The target was the DNA mismatch repair protein MutT from Micromonosporaceae.

Target sequence: MQAAGILLVRPDGSVLLQLRDDHAPTDANRWGIPGGLVNPGETPEAAARRELLEETGLVINTELTLFWTGATADKRLTAHVYCAATDASQEEIVVGEGRAMEFVPADKVASIALADNARPVLLDFVSSERFKRLAPSAMI

Starting minibinder sequence: MKKELSKMTLEELAEYAKSFDFDFYEYLNSEDSEIGPFASMFNFSKKDWKEILADLLEEIIEEQ

Modelled complex:
């Protein structure tokens, strides 16, 4: 099985995160990276676009850039995290079924209740050269 | 397998898995889970969780 997600960032450095509900099987009431399973016959990039559309109503038509990849030791599950810039505002988000979807300022990412395994990827991203290129108006 | 796993809700499938001595939610939160780290990264939908559980359960049933 494959999973795909997206680090969507505004020019000011705010990153789109998804709050889990209190019934989530893991990391209930914590913020994580938007994403889901890749469908049969779908590429991981296409899945990241589809999951974003399903969860927020946002469409990204530009090429996504791979930021992170990982796999279980048995390769039962592989994961792909893409990144992209957006000019979308918080008001344009139409939350699908579930919890909040919010653009979180980069300087707040380390202080909110992040899902345990999303945390290292997010902290690496907001300190990366890739982030600086995607978010030219971000503080520091 | 006598039942179609895809027709069950996530809750029904998780209860059905217990009849094979497999507690899905305990597994996901255990240190031995290889899927737990990715579950901790992404917010999987109920549909996605059903697919993950069905895949694991089919392997467990075939081993019996």
């Amino acid at each position: 099985m494959q999973a795909a997600g997206i680090l969507l960032v505004r020019p000011d450095g705010s990153v789109l995160l998804q709050l889990r509900d209190d019934h989530a099987p893991t990391d209930a009431n914590r913020w994580g990276i938007p994403g889901g399973l890749v469908n049969p016959g779908e590429t991981p990039e296409a899945a990241a676009r589809r999951e974003l559309l399903e969860e927020t109503g946002l469409v990204i038509n530009t090429e996504l850039t791979l930021f992170w990849t990982g796999a279980t030791a048995d390769k039962r599950l592989t994961a792909h995290v893409y990144c992209a810039a957006t000019d979308a505002s918080q008001e344009e988000i139409v939350v699908g079924e579930g919890r909040a979807m919010e653009f979180v300022p980069a300087d707040k990412v380390a202080s909110i209740a992040l899902a345990d395994n999303a945390r290292p990827v997010l902290l690496d991203f907001v300190s990366s050269e890739r982030f600086k290129r995607l978010a030219p108006s971000a503080m520091i | 397998m006598k039942k179609e796993l895809s027709k069950m809700t996530l809750e029904e499938l998780a209860e059905y898995a217990k009849s094979f001595d497999f507690d899905f939610y305990e597994y996901l939160n255990s240190e031995d889970s290889e899927i737990g780290p990715f579950a901790s990264m992404f917010n999987f939908s109920k549909k996605d969780w059903k697919e993950i559980l069905a895949d694991l359960l089919e392997e467990i049933i075939e081993e019996q």

All structures and binding effects described here were predicted by computation, and none were measured.

## Step 1

The binder mutations were E to L at position 34, F to L at position 38 and N to I at position 43. On the target, E34 had hydrogen-bonded to the A73 backbone, F38 had covered the patch around W68 and L77, and N43 had touched Q18 and R20. The variant was predicted to bind worse, so the starting sequence remained the working design. L34 lost the hydrogen bond, L38 covered less surface, and I43 put a nonpolar group against polar neighbours. Any of these could have contributed.

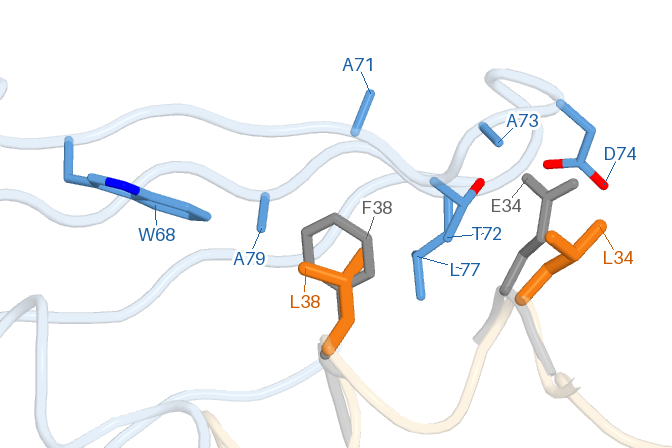
Binder positions 34 (E to L) and 38 (F to L) near target W68, A73 and L77, with old side chains gray, new ones orange and target residues blue. These views use one predicted model apiece and draw its polar contacts as dashes; only those that persist from model to model count as bonds in the text.

## Step 2

Next came I to M at position 35 and M to L at position 41. I35 had touched target R76, while M41 had met target W68 and N117 and bonded backbone to backbone with I33. Predicted binding was about unchanged, and neither mutation was kept. M35 shifted to target L77 and L41 retained only W68, so the contacts did not explain why binding was expected to hold.

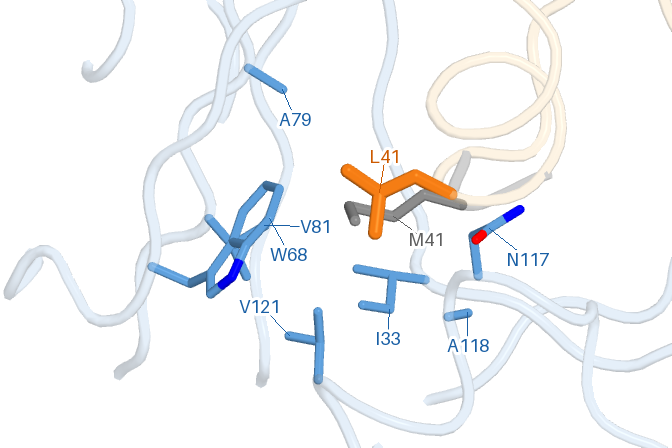
M to L at binder position 41, near target I33, W68 and N117.

## Step 3

This step combined F to L at position 38, N to S at position 43 and D to F at position 55. On the target, F38 had occupied the W68 patch, N43 had rested against Q18 and R20, and D55 had touched M1 and formed a salt bridge with R76. Together the mutations were predicted to stabilize the complex, and all entered the working design.

S43 hydrogen-bonded to target R20 and the backbones of Q18 and I33, suggesting that a small polar residue fitted this site. L38 stayed on the W68 patch, and F55 traded the salt bridge for packing against M1 and R76. Their contributions could not be separated.

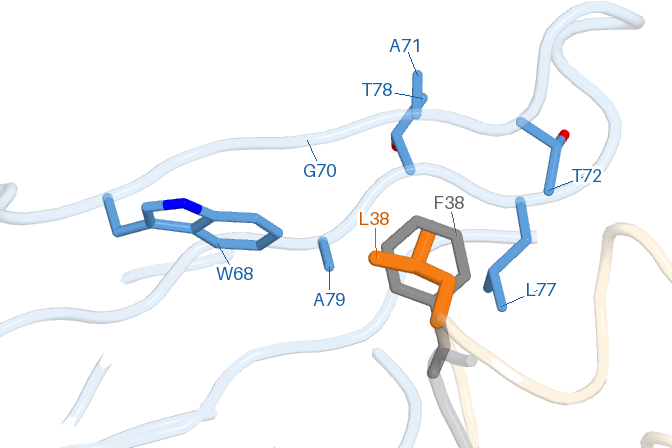
F to L at binder position 38, near target W68, L77 and A79.

## Step 4

The mutations were P to N at position 37 and E to F at position 51. Binder P37 had grazed target N117, and binder E51 had leaned on target L37. The variant was predicted to bind about equally well and was set aside. N37 remained marginal, and the added reach of F51 to target M1 apparently offered little.

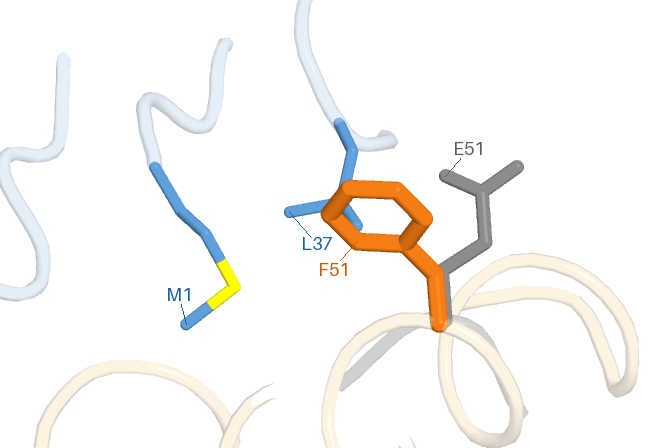
E to F at binder position 51, beside target M1 and L37.

## Step 5

L to V at position 38 was paired with F to E at position 44. L38 had spanned the target's W68 patch, and F44 had lain against target A3, G35, G36 and L37. The pair was predicted to destabilize the complex greatly and was dropped. V38 reached only target L77, while E44 left its site for a salt bridge with target R20. Lost nonpolar packing probably outweighed the new charge pair.

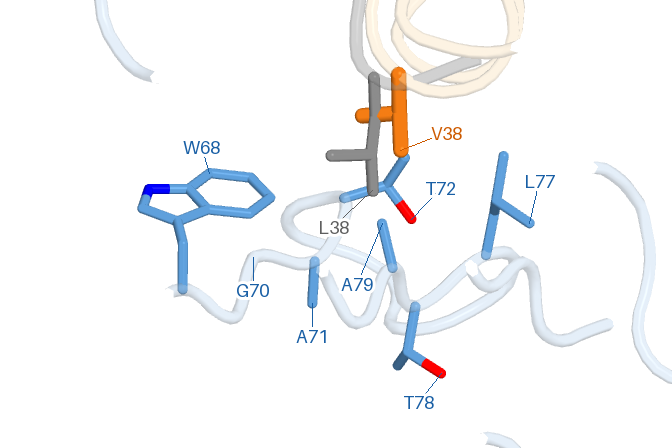
L to V at binder position 38, near target W68, L77 and A79.

## Step 6

The binder received S to F at position 43, D to L at position 48 and L to D at position 56. On the target, S43 had bonded to Q18, R20 and I33, D48 had bonded to the L37 backbone, and L56 had brushed R76. This variant was predicted to bind far worse and was discarded. F43 kept only the I33 hydrogen bond, L48 touched L37 without bonding, and D56 had no lasting contact. Removing side chains able to satisfy the target's polar groups was a likely cost.

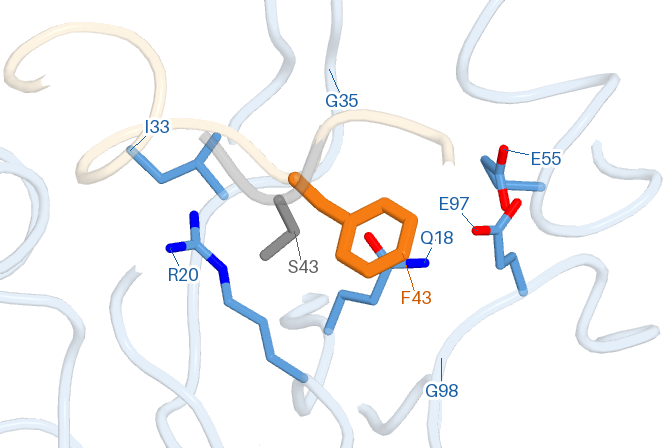
S to F at binder position 43, near target Q18, R20 and I33.

## Step 7

The mutations were M to F at position 41 and F to Y at position 55. M41 had nestled among target W68, N117, A118 and V121, with a backbone bond to R20, and F55 had covered target M1 and R76. The pair was predicted to destabilize the complex, leaving the working design unchanged. Both new residues kept their packing partners, but F41 lost the R20 bond. Its rigid ring may have shifted the backbone, or the tyrosine hydroxyl may have been unfavourable.

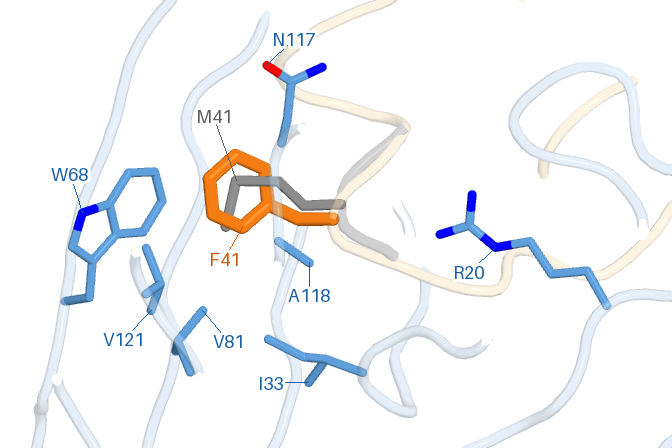
M to F at binder position 41, near target R20, W68 and V121.

## Step 8

S to A at position 43 came with L to I at position 57. S43 had hydrogen-bonded to target Q18, R20 and I33, whereas L57 had no consistent partner. The variant was predicted to bind worse and was not retained. A43 lost the Q18 and R20 bonds, though its backbone gained one to target R99. Since I57 also stayed off the interface, the missing serine hydroxyl was the likelier cause.

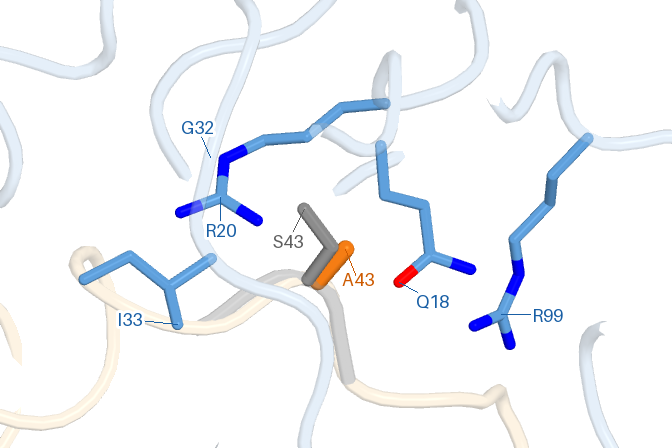
S to A at binder position 43, near target Q18, R20 and R99.

## Step 9

This step made F to Y at position 55 and E to N at position 59. Both old residues had met target R76, F55 through packing and E59 through a salt bridge. The mutations were predicted to destabilize the complex and were left behind. Y55 packed as before, but N59 only skimmed R76. Losing the charge pair plausibly hurt, although the tyrosine could also have contributed.

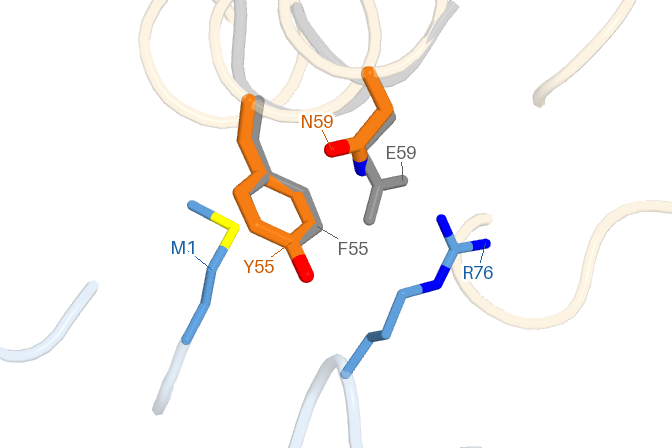
F to Y at binder position 55 and E to N at position 59, beside target M1 and R76.

## Step 10

Next were L to M at position 28 and M to I at position 41. L28 had touched target T26, and M41 had sat among target W68, N117, A118 and V121. The variant was predicted to bind better and became the working design. M28 moved to target P25, while I41 kept W68, N117 and its backbone bond to target I33. Nearby hydrogen bonds were both gained and lost, so the contacts gave no clear explanation. The less flexible isoleucine may have been easier to hold in place.

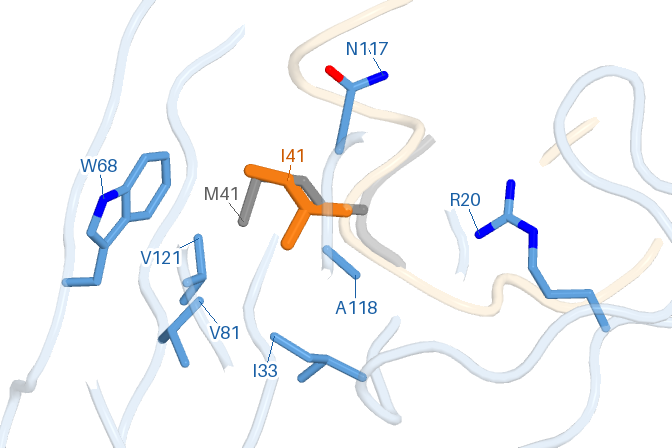
M to I at binder position 41, near target I33, W68 and N117.

## Step 11

The mutations were L to N at position 10, F to Y at position 44 and D to R at position 48. On the target, L10 had grazed H23, F44 had covered A3 and G35 through L37, and D48 had bonded to the L37 backbone. The set was predicted to destabilize the complex severely and was rejected. R48 gained a salt bridge with target E51, but lost the backbone bond and approached the positive target R50. That exchange may have been costly, though Y44 also lost G35 and N10 lost H23.

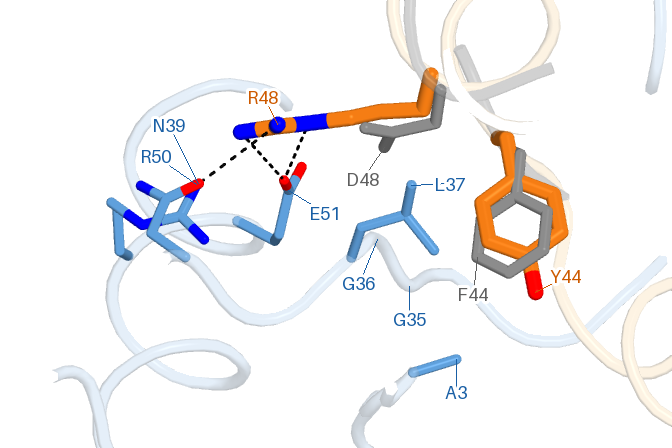
D to R at binder position 48 and F to Y at position 44, near target G35, L37, R50 and E51.

## Step 12

F to M at position 24 accompanied Y to F at position 25. Both original rings had rested on target P25. The variant was predicted to bind worse, so the working design stood. Both replacements still touched P25, and binder F25 added target A24. The contacts left the decline unexplained, although proline often favours aromatic partners like the one removed at position 24.

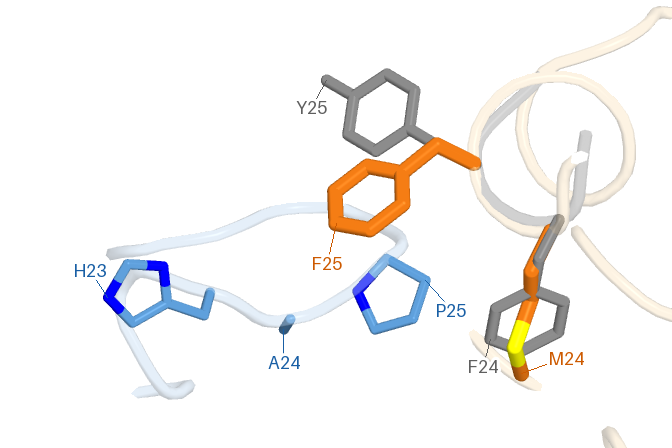
F to M at binder position 24 and Y to F at position 25, beside target H23, A24 and P25.

## Step 13

The binder received L to V at position 56 and E to N at position 59. L56 had lightly touched target R76, and E59 had paired with its charge. These mutations were predicted to destabilize the complex and were not kept. V56 lost contact, N59 hydrogen-bonded to R76, and binder E63 took over the salt bridge. As in step 9, an acid at position 59 seemed preferable.

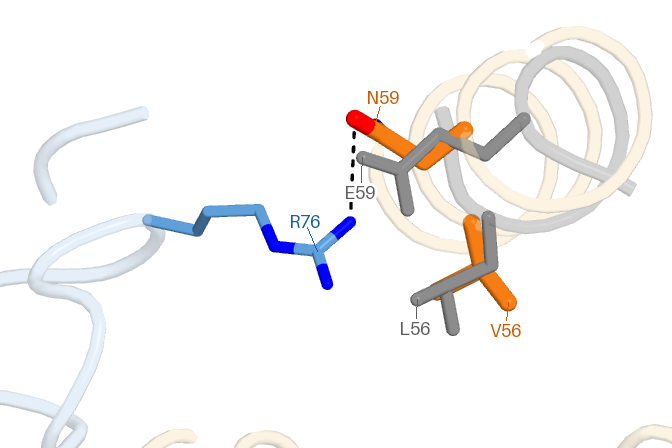
L to V at binder position 56 and E to N at position 59, near target R76.

## Step 14

This step made P to Q at position 37 and S to A at position 45. Both had made only glancing contacts, P37 with target N117 and S45 with target E55 and R99. The pair was predicted to stabilize the complex and joined the working design. The Q37 backbone bonded to N117, binder S40 and S43 regained bonds to target N117 and R20 respectively, and A45 stayed peripheral. Similar bonds had appeared in rejected variants, so they were at most a partial explanation.

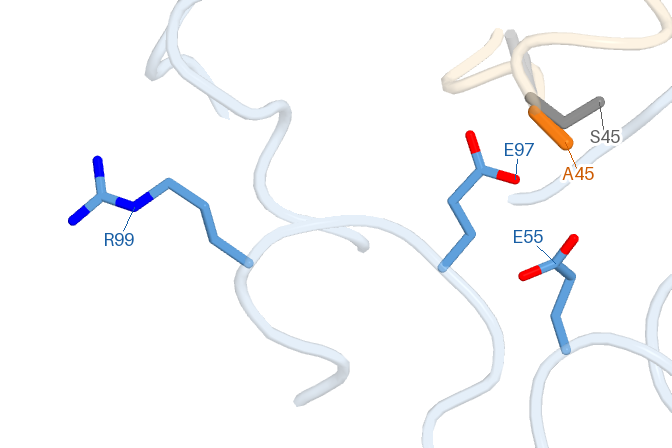
S to A at binder position 45, near target E55, E97 and R99.

## Step 15

The mutations were E to P at position 31 and I to L at position 35. E31 had no regular partner, and I35 had lain against target R76 and L77. Predicted stability was essentially unchanged, and neither was adopted. P31 stayed off the target and L35 kept the same neighbours, consistent with a conservative swap.

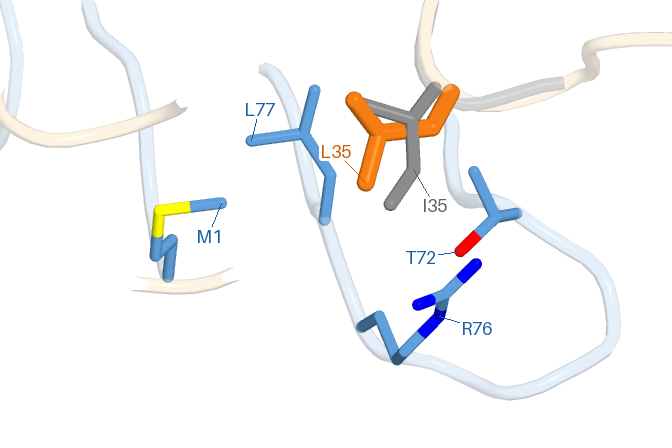
I to L at binder position 35, near target R76 and L77.

## Step 16

L to I at position 53 was combined with E to N at position 63. Neither old residue had made persistent contact with the target. The variant was predicted to bind about as well as the working design and was not carried forward. The replacements also lacked contacts, which probably explained the neutral result.

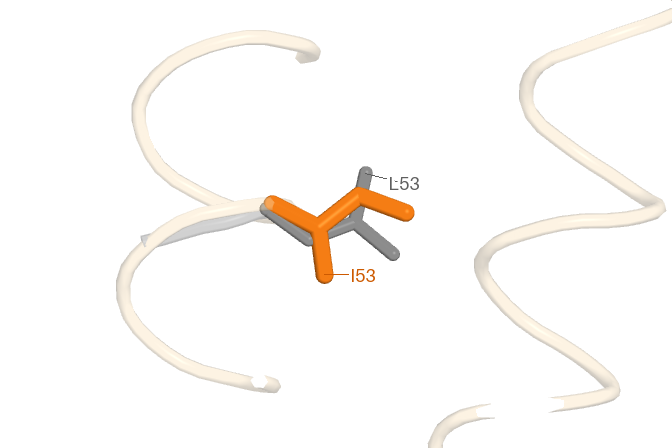
L to I at binder position 53, with no target residue close enough to be drawn.

## Final design

The best design was the working design from step 14, which was predicted to bind far better than the start. It carried M28, Q37, L38, I41, S43, A45 and F55.

Final sequence: MKKELSKMTLEELAEYAKSFDFDFYEYMNSEDSEIGQLASIFSFAKKDWKEILAFLLEEIIEEQ

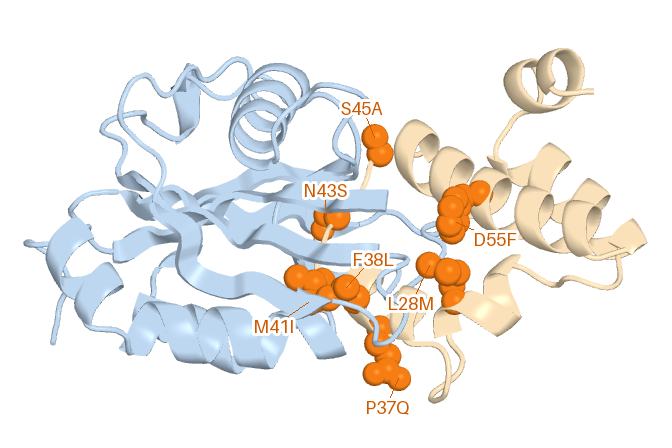
The final complex, with the target pale blue, the binder pale orange and side chains that differ from the start as orange spheres.

## What the predictions favoured

Because mutations came in groups, preferences at single positions remained inferences. Binder positions 38 to 44 formed the heart of the modelled interface. The predictions favoured leucine at 38 and isoleucine at 41 against target W68, and a small hydrogen-bonding serine at 43 beside target Q18 and R20. Phenylalanines at 42, which was never varied, and 44 covered the small residues around target A3.

Further out, they favoured keeping binder F24 and Y25 on target P25, and aspartate at 48 for the target's L37 backbone. Phenylalanine at 55 and glutamate at 59 offered target R76 both packing and an opposite charge.

Variants predicted to bind worse suggested what to avoid: valine at 38, a ring at 41, nonpolar residues at 43, added polarity on the rings at 44 or 55, and loss of the acids at 48 or 59. New salt bridges did not rescue designs that gave up central packing or a hydrogen bond to the target's backbone.